The binder covered a largely helical surface of a TetR family transcriptional regulator from Streptomyces. Two tryptophans and several aliphatic side chains made a hydrophobic patch there, bordered by charged residues and a short loop. The starting design, a 66-residue minibinder, lay across it mainly with its second and third helices. Every structure and outcome described here was computed, and none was measured in an assay.

Target sequence: MSPGAWYDHNPYGTRQVIGTVRALMRTDGLEVSLTAIARGCGTSRNFLYANWRSASALRLLALRAELAHAFGTADRTHPSDGTVRGITGHLVQVARVVRRHPTTASVARSSPAALSRAHTAVDGPLVRAAIDLISDLLHPLAPHGGLWSDPALHSRAWKILWIARPAALCPEAVGDQDREEALDRALTGLLGDLLAPWDSARQPPARDSQAPPR

Starting binder sequence: MDELVEKLKELIEEAKEDAKGSEDPWPFYKPLEAVVGLLIFLKLSGKINPEQFEEVMDFIEKTFFR

Co-folded model of the target and the binder:
Amino acid sequence: MSPGAWYDHNPYGTRQVIGTVRALMRTDGLEVSLTAIARGCGTSRNFLYANWRSASALRLLALRAELAHAFGTADRTHPSDGTVRGITGHLVQVARVVRRHPTTASVARSSPAALSRAHTAVDGPLVRAAIDLISDLLHPLAPHGGLWSDPALHSRAWKILWIARPAALCPEAVGDQDREEALDRALTGLLGDLLAPWDSARQPPARDSQAPPR
Amino acid sequence: MDELVEKLKELIEEAKEDAKGSEDPWPFYKPLEAVVGLLIFLKLSGKINPEQFEEVMDFIEKTFFR
């Protein structure tokens, strides 16, 4: 008997609960309630409360999962090669994946009150998660001789996050090819300028330079 | 200092002042988004250069997060 088989039949495991929250948020954004999550999972509100404190905590975990998924998607389609150009292309793709995700649109449609509460309850930990993911991506650009100072790396990741937010959080552009291309081009230029001082720390691989941005 | 860069810093300081009365732990996120959006527009339209852009971004970080 395979030890993994019983895990596959546990519908209330953390991964399956978060998957349900992610699915519900595609439509309902920040309006997803603990009652709706319990119904979607086929479990009780008491079980969810006992294991996670609130709908807000579950929504945060779901948003962190979506963010990690966007970086993973970009890693498969636009892998960073540790160069400024490669990292820039990767980040532009992350922004595009986020922009096109249905959850971005549904969150944007949430009530002003829900958005205000989310920025106080969610954006802190989500912002930190994003900074960590961006920092990991920047790590290969470490100055010659090998170490980022933690403040310098954090400051660069912070600037990237805030530069990328307008391009990522623009669901109204989805389906308009010219607008999406303009957003990608603008972010590419901004990131290229921001990261240019670190380009000399790493030689680009000897490859065909006539290729357009990936 | 460029007149435009100084005006941007004034707007950033106003955004911080507007946030001081809030019970919200992150009261300046909406004004901050607006200022960063304006800064991006100015950079893309050629009104500020990359060095000026980074100077204002450093000022935002210092003002709101340090």

Each mutant was built on the current lead, initially the starting design, and compared with it. All replacements were in the binder.

Asp58Glu was predicted to destabilize the complex greatly. Asp58, on the third helix, had formed a salt bridge with the target's Lys159. Glutamate kept the charge and added only a methylene, yet the mutant could not be placed reliably on the target, so the contacts offered no explanation. The starting design stayed.

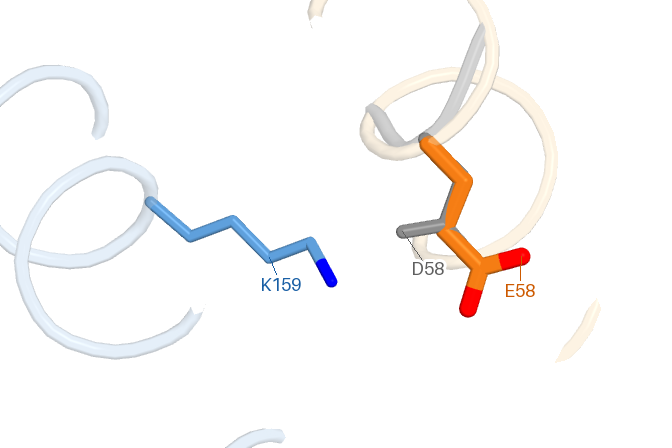
Asp58Glu overlaid on the earlier pose beside Lys159, with the old side chain gray, the new one orange and target residues blue, as in all close-ups. Dashes in these pictures mark polar contacts in a single prediction; the description keeps to bonds found in a majority of the models.

Next came Glu33Arg/Ile40Leu/Phe65Pro, which badly hurt predicted binding. Glu33 had paired with the target's Arg165 and touched Trp162, Ile40 had rested against Ile163, Pro166 and Leu190, and Phe65 had met Trp158. No dependable pose emerged. An arginine facing an arginine was a plausible cause, but any of the three replacements could have contributed.

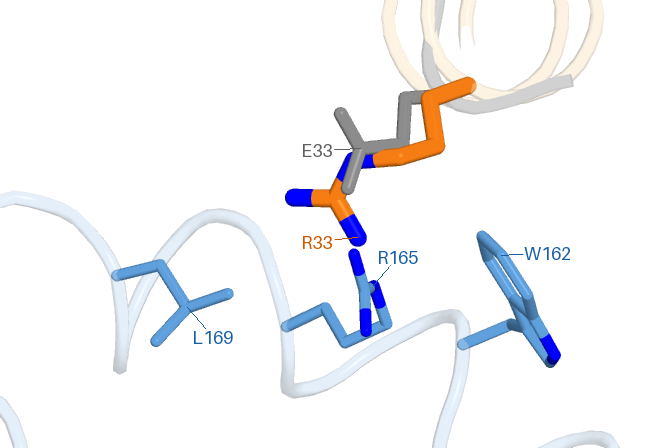
Glu33Arg overlaid on the earlier pose, with the target's Trp162, Arg165 and Leu169.

With Phe53Trp, the modelled binder appeared to hold the target far less tightly. Phe53, on the third helix, had leaned against the target's Ile163. The larger indole may not have fitted that space, although the mutant's placement was too uncertain to show a clash.

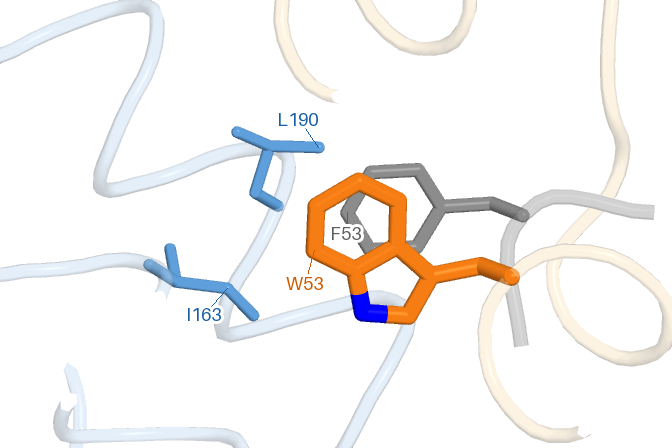
Phe53Trp with the target's Ile163 and Leu190.

The thing to know about Tyr29Asp/Ile40Val/Glu61Arg is that it sharply weakened the predicted interaction. Tyr29 had touched the target's His119, Ile40 had sat in the aliphatic patch, and Glu61 had hydrogen-bonded to Ser155 while lying against Trp158. The mutant added a charge, shortened a hydrophobic side chain and reversed another charge all at once. Without a credible pose, I could not separate their effects.

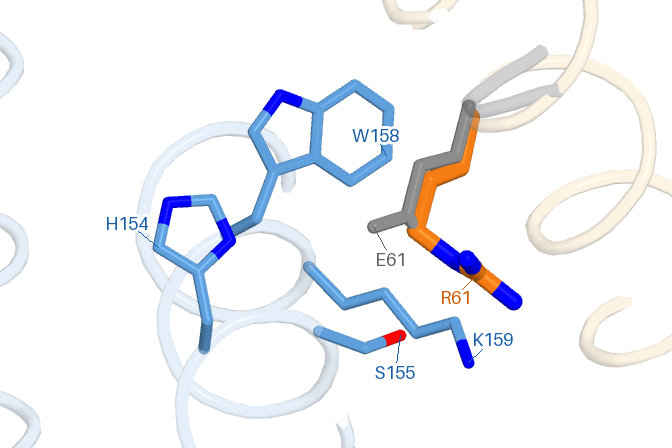
Glu61Arg overlaid on the earlier pose, with the target's His154, Ser155, Trp158 and Lys159.

For Phe65Met, the computed affinity was higher than the starting design's. Like the phenylalanine, the methionine in the C-terminal loop lay against the target's Trp158. Nearby, the binder's Leu32 gained Trp158, Met57 moved from Trp158 to Ile163, and Glu54 reached Leu194, while Pro25 lost Thr120. A flexible side chain perhaps let the helices settle better than a rigid ring had. This mutant became the current lead.

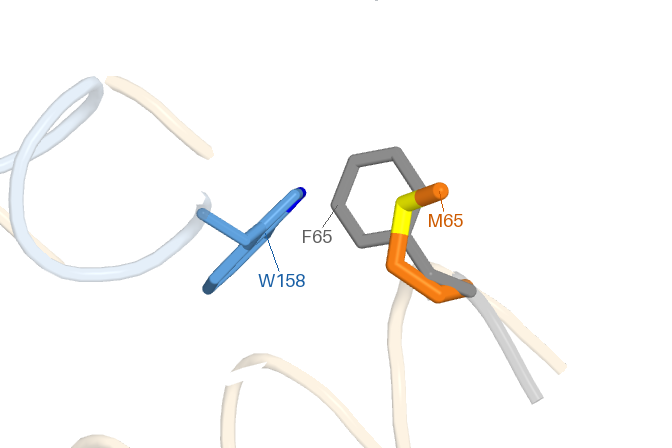
Phe65Met with the target's Trp158.

Pro25Leu/Ile40Leu/Leu44Asp was predicted to make the complex far less stable. Pro25 had no consistent partner by then, but Ile40 touched the target's Ile163 and Leu190, and Leu44 touched Ala186 and Leu190. The mutant found no convincing position. Putting a carboxylate against that nonpolar surface was probably costly, though it was not tested alone.

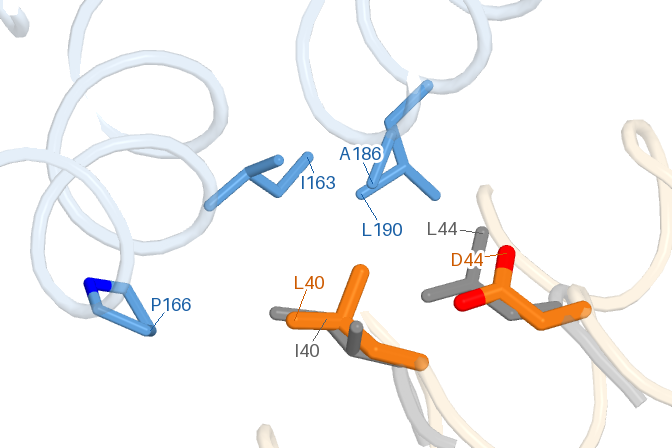
Ile40Leu and Leu44Asp overlaid on the earlier pose, with the target's Ile163, Pro166, Ala186 and Leu190.

Then came Glu61Leu, which did serious harm to predicted binding. The leucine still touched the target's Ser155 and Trp158 and added Lys159, but it could not make the hydrogen bond to Ser155. Despite new contacts elsewhere, the binder lost the bridge from Glu33 to Arg165, and its Leu32 and Ile40 parted from Trp158 and Ile163, respectively.

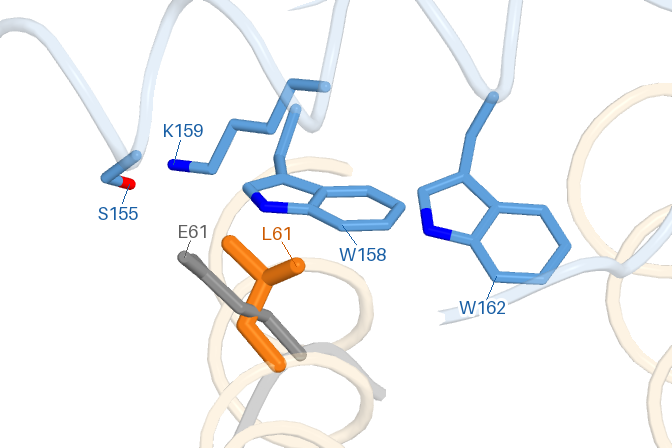
Glu61Leu with the target's Ser155, Trp158, Lys159 and Trp162.

With Glu61Phe, the binder was expected to bind much less tightly. The ring lay against the target's His154, Ser155 and Trp158, but the hydrogen bond disappeared, along with the same three contacts elsewhere. Two different hydrophobic side chains had produced the same losses, suggesting that the glutamate's polar tip helped hold the whole binder in register.

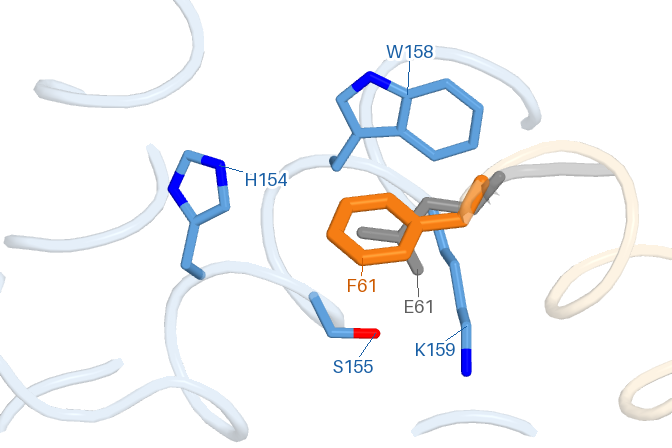
Glu61Phe with the target's His154, Ser155, Trp158 and Lys159.

Trp26Glu strengthened the modelled interaction. The tryptophan, in the loop before the second helix, had simply rested against the target's Arg117. Glutamate formed a salt bridge with that arginine and also touched Thr120 and Ala121, while the binder's Leu32 gained Val122 and Met65 gained Asp123. A smaller, polar residue apparently suited this edge better, and the replacement was carried forward.

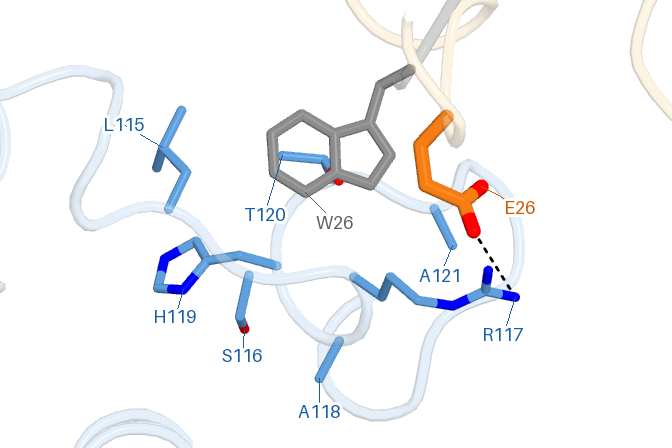
Trp26Glu with the target's stretch from Leu115 to Ala121, including Arg117 and Thr120.

The predicted affinity of Tyr29Leu/Lys43Arg was higher than that of the current lead. Leu29 kept the tyrosine's contacts with the target's Thr120, Val122 and Trp162 but gave up its hydrogen bond to Arg165. Arg43, like the lysine, lay along Leu190 and paired with Asp193, and the binder's Met65 lost Val122. The contacts did not explain the gain or show which replacement supplied it. Both were kept.

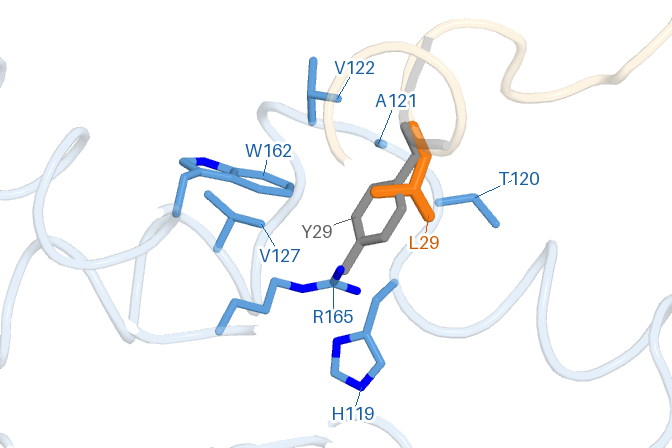
Tyr29Leu with nearby target residues, including Thr120, Val122, Trp162 and Arg165.

Phe28Met/Leu32Lys/Met57Glu was computed to destabilize the complex severely. Phe28 had only grazed the target's Val122, but Leu32 had nestled among Val122, Trp158 and Trp162, and Met57 had lain against Lys159 and Ile163. No trustworthy pose remained. Two new charges in the hydrophobic middle of the interface seemed the likeliest cause.

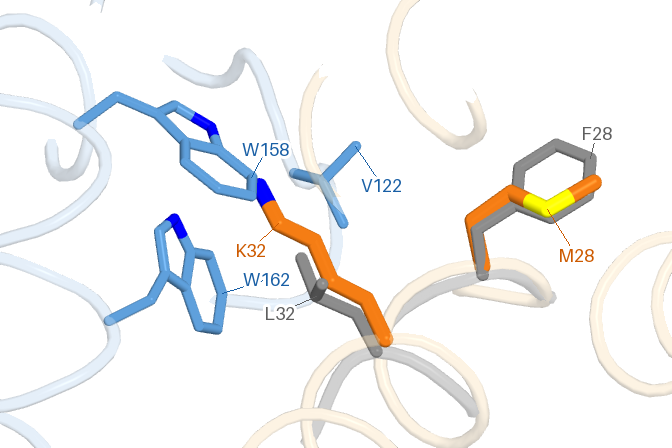
Leu32Lys and Phe28Met overlaid on the earlier pose, with the target's Val122, Trp158 and Trp162.

Glu26Asn made essentially no difference to predicted binding. The asparagine kept contact with the target's Ala121 and hydrogen-bonded to the backbone at Ser116 and Thr120, while the binder's Phe28 and Met65 picked up Val122. A neutral polar group evidently could serve here, so the charge looked dispensable. The current lead retained Glu26.

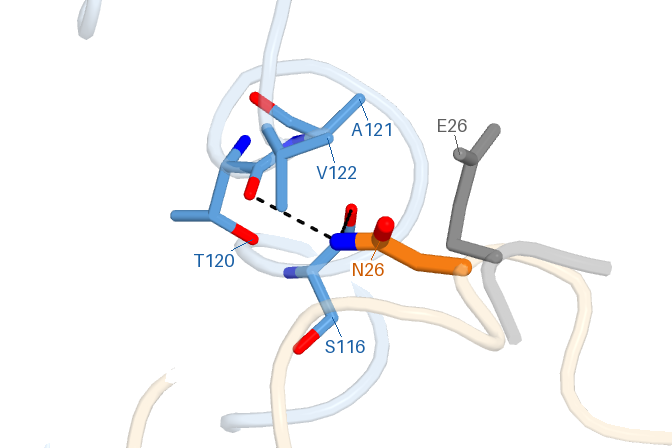
Glu26Asn with the target's Ser116, Thr120, Ala121 and Val122.

With Glu54Asp/Met57Leu/Asp58Ser, the modelled binder appeared to bind more tightly. Asp54 kept the bridge to the target's Arg156 and added one to Lys159, while Ser58 offered that lysine a hydrogen bond in place of the old salt bridge. Leu57 retained Lys159 and Ile163 and also reached Leu194. Elsewhere, the binder's Phe53 traded Ile163 for Leu194, and Phe28 and Met65 gained Val122. Charge pairing and hydrophobic fit may both have improved, but no replacement could be credited alone. All three entered the current lead.

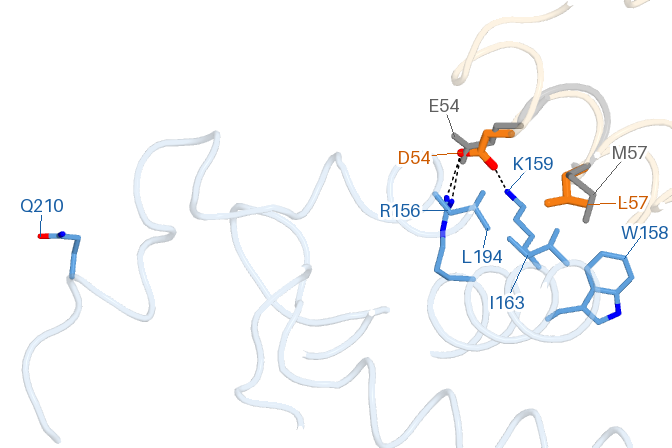
Met57Leu and Glu54Asp with nearby target residues, including Arg156, Lys159, Ile163 and Leu194.

Glu26Ser left the predicted interaction about as strong as before. Serine gave up the salt bridge to the target's Arg117 but hydrogen-bonded to Thr120 and the backbone of Ala121. As with asparagine, local hydrogen bonds seemed to compensate, and Glu26 stayed.

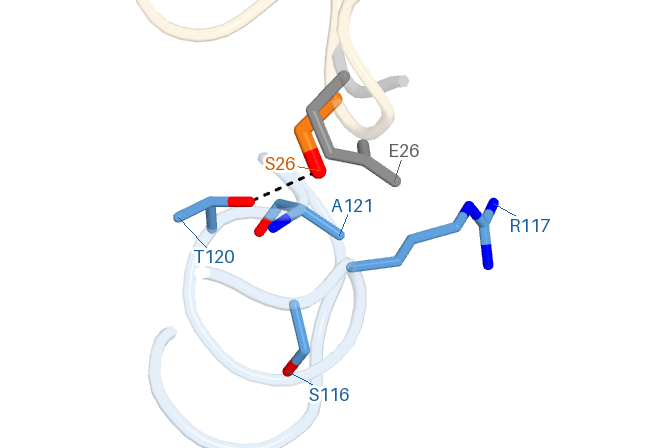
Glu26Ser with the target's Ser116, Arg117, Thr120 and Ala121.

The computed affinity of Pro25Trp/Ile40Ala was far lower than the current lead's. Pro25 had brushed the target's Arg117, and the tryptophan only skimmed Ser116 and Thr120. Ala40 kept Leu190 but no longer reached Ile163. The binder's Glu26 and Leu29 also lost Thr120, and Phe28 lost Val122. A gap at position 40, added bulk in the loop, or both could have been responsible.

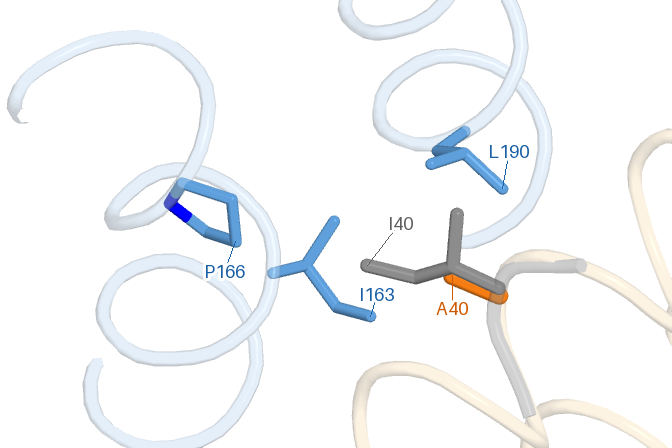
Ile40Ala with the target's Ile163, Pro166 and Leu190.

Glu33Gln/Arg43Tyr was predicted to leave the complex much less stable. Both sit on the second helix, where Glu33 had paired with the target's Arg165 and Arg43 with Asp193. Neutral side chains could make neither salt bridge, which may be why the mutant had no well-defined position on the target.

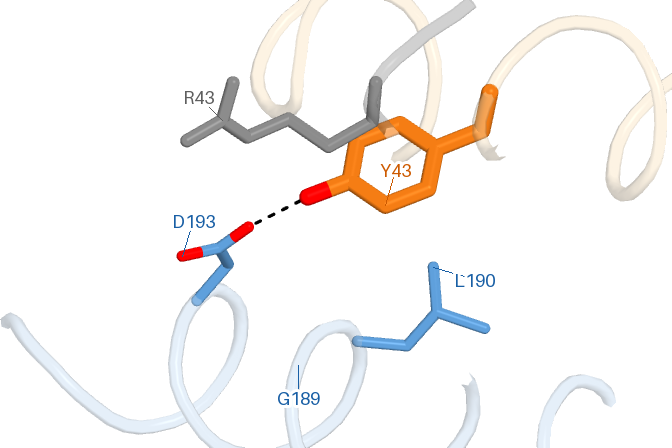
Arg43Tyr with the target's Gly189, Leu190 and Asp193.

Then there was Glu33Ile, which hurt predicted binding badly. In place of the bridge to the target's Arg165, the isoleucine touched Ser116, His119 and Thr120. The binder's Ile60 and Phe64 found new contacts, but Glu26 and Leu29 lost Thr120 and Phe28 lost Val122. This lone replacement supported what the mutants containing arginine or glutamine had suggested, that position 33 needed its negative charge.

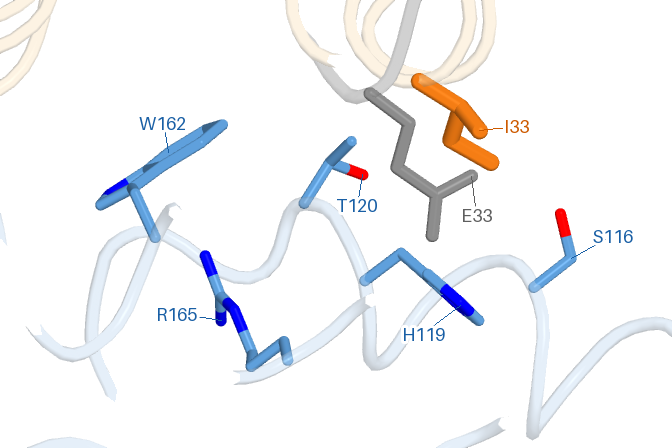
Glu33Ile with the target's Ser116, His119, Thr120, Trp162 and Arg165.

With Leu29Met, the binder was expected to bind about as tightly. Methionine touched the same target residues as leucine, namely Thr120, Val122 and Trp162. Either medium-sized nonpolar side chain seemed to fill this site, and Leu29 was retained.

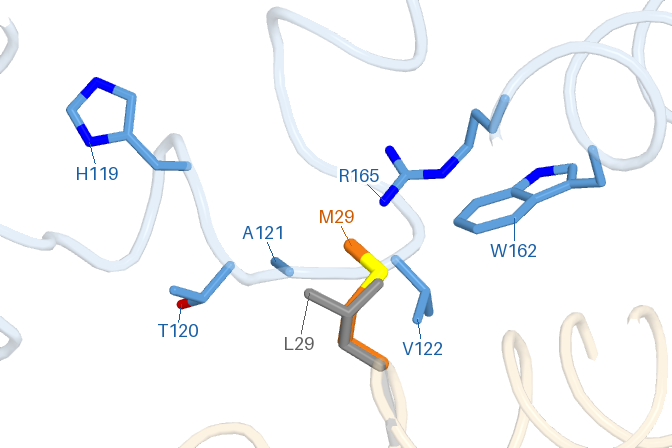
Leu29Met with nearby target residues, including Thr120, Val122 and Trp162.

The best design overall therefore carried Trp26Glu/Tyr29Leu/Lys43Arg/Glu54Asp/Met57Leu/Asp58Ser/Phe65Met. It was predicted to bind far better than the starting design, and its interface was modelled with confidence.

Final binder sequence: MDELVEKLKELIEEAKEDAKGSEDPEPFLKPLEAVVGLLIFLRLSGKINPEQFDEVLSFIEKTFMR

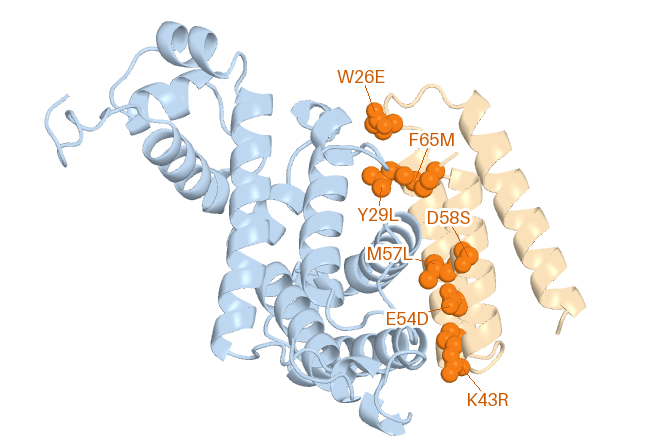
The whole final complex, with the target pale blue, the binder pale orange and side chains that differ from the start as orange spheres.

Taken together, the predictions favored a closely fitted hydrophobic center. The binder's Leu29, Leu32, Val36 and Met65 covered the region of the target's Val122, Trp158 and Trp162, with methionine serving equally at position 29 and doing better than phenylalanine at 65. Its Ile40, Leu44, Phe53 and Leu57 covered the target's Ile163, Ala186, Leu190 and Leu194. Tryptophan at 53 was disfavored, as was every mutant that altered Ile40 or put a charge at 29, 32, 44 or 57, although those replacements always came with others.

Around that center, the predictions favored matched polar partners. The clearest were the binder's Glu33 against the target's Arg165 and Glu61 against Ser155, where hydrophobic substitutes were best avoided despite their new contacts. They also favored a basic residue at 43 facing the target's Asp193, and Asp54 with Ser58, tested only alongside Leu57, facing Arg156 and Lys159. Glutamate at 58 was one to avoid. At position 26, beside the target's Thr120 and Ala121, the predictions favored a polar side chain smaller than tryptophan, with glutamate, asparagine and serine serving about equally well.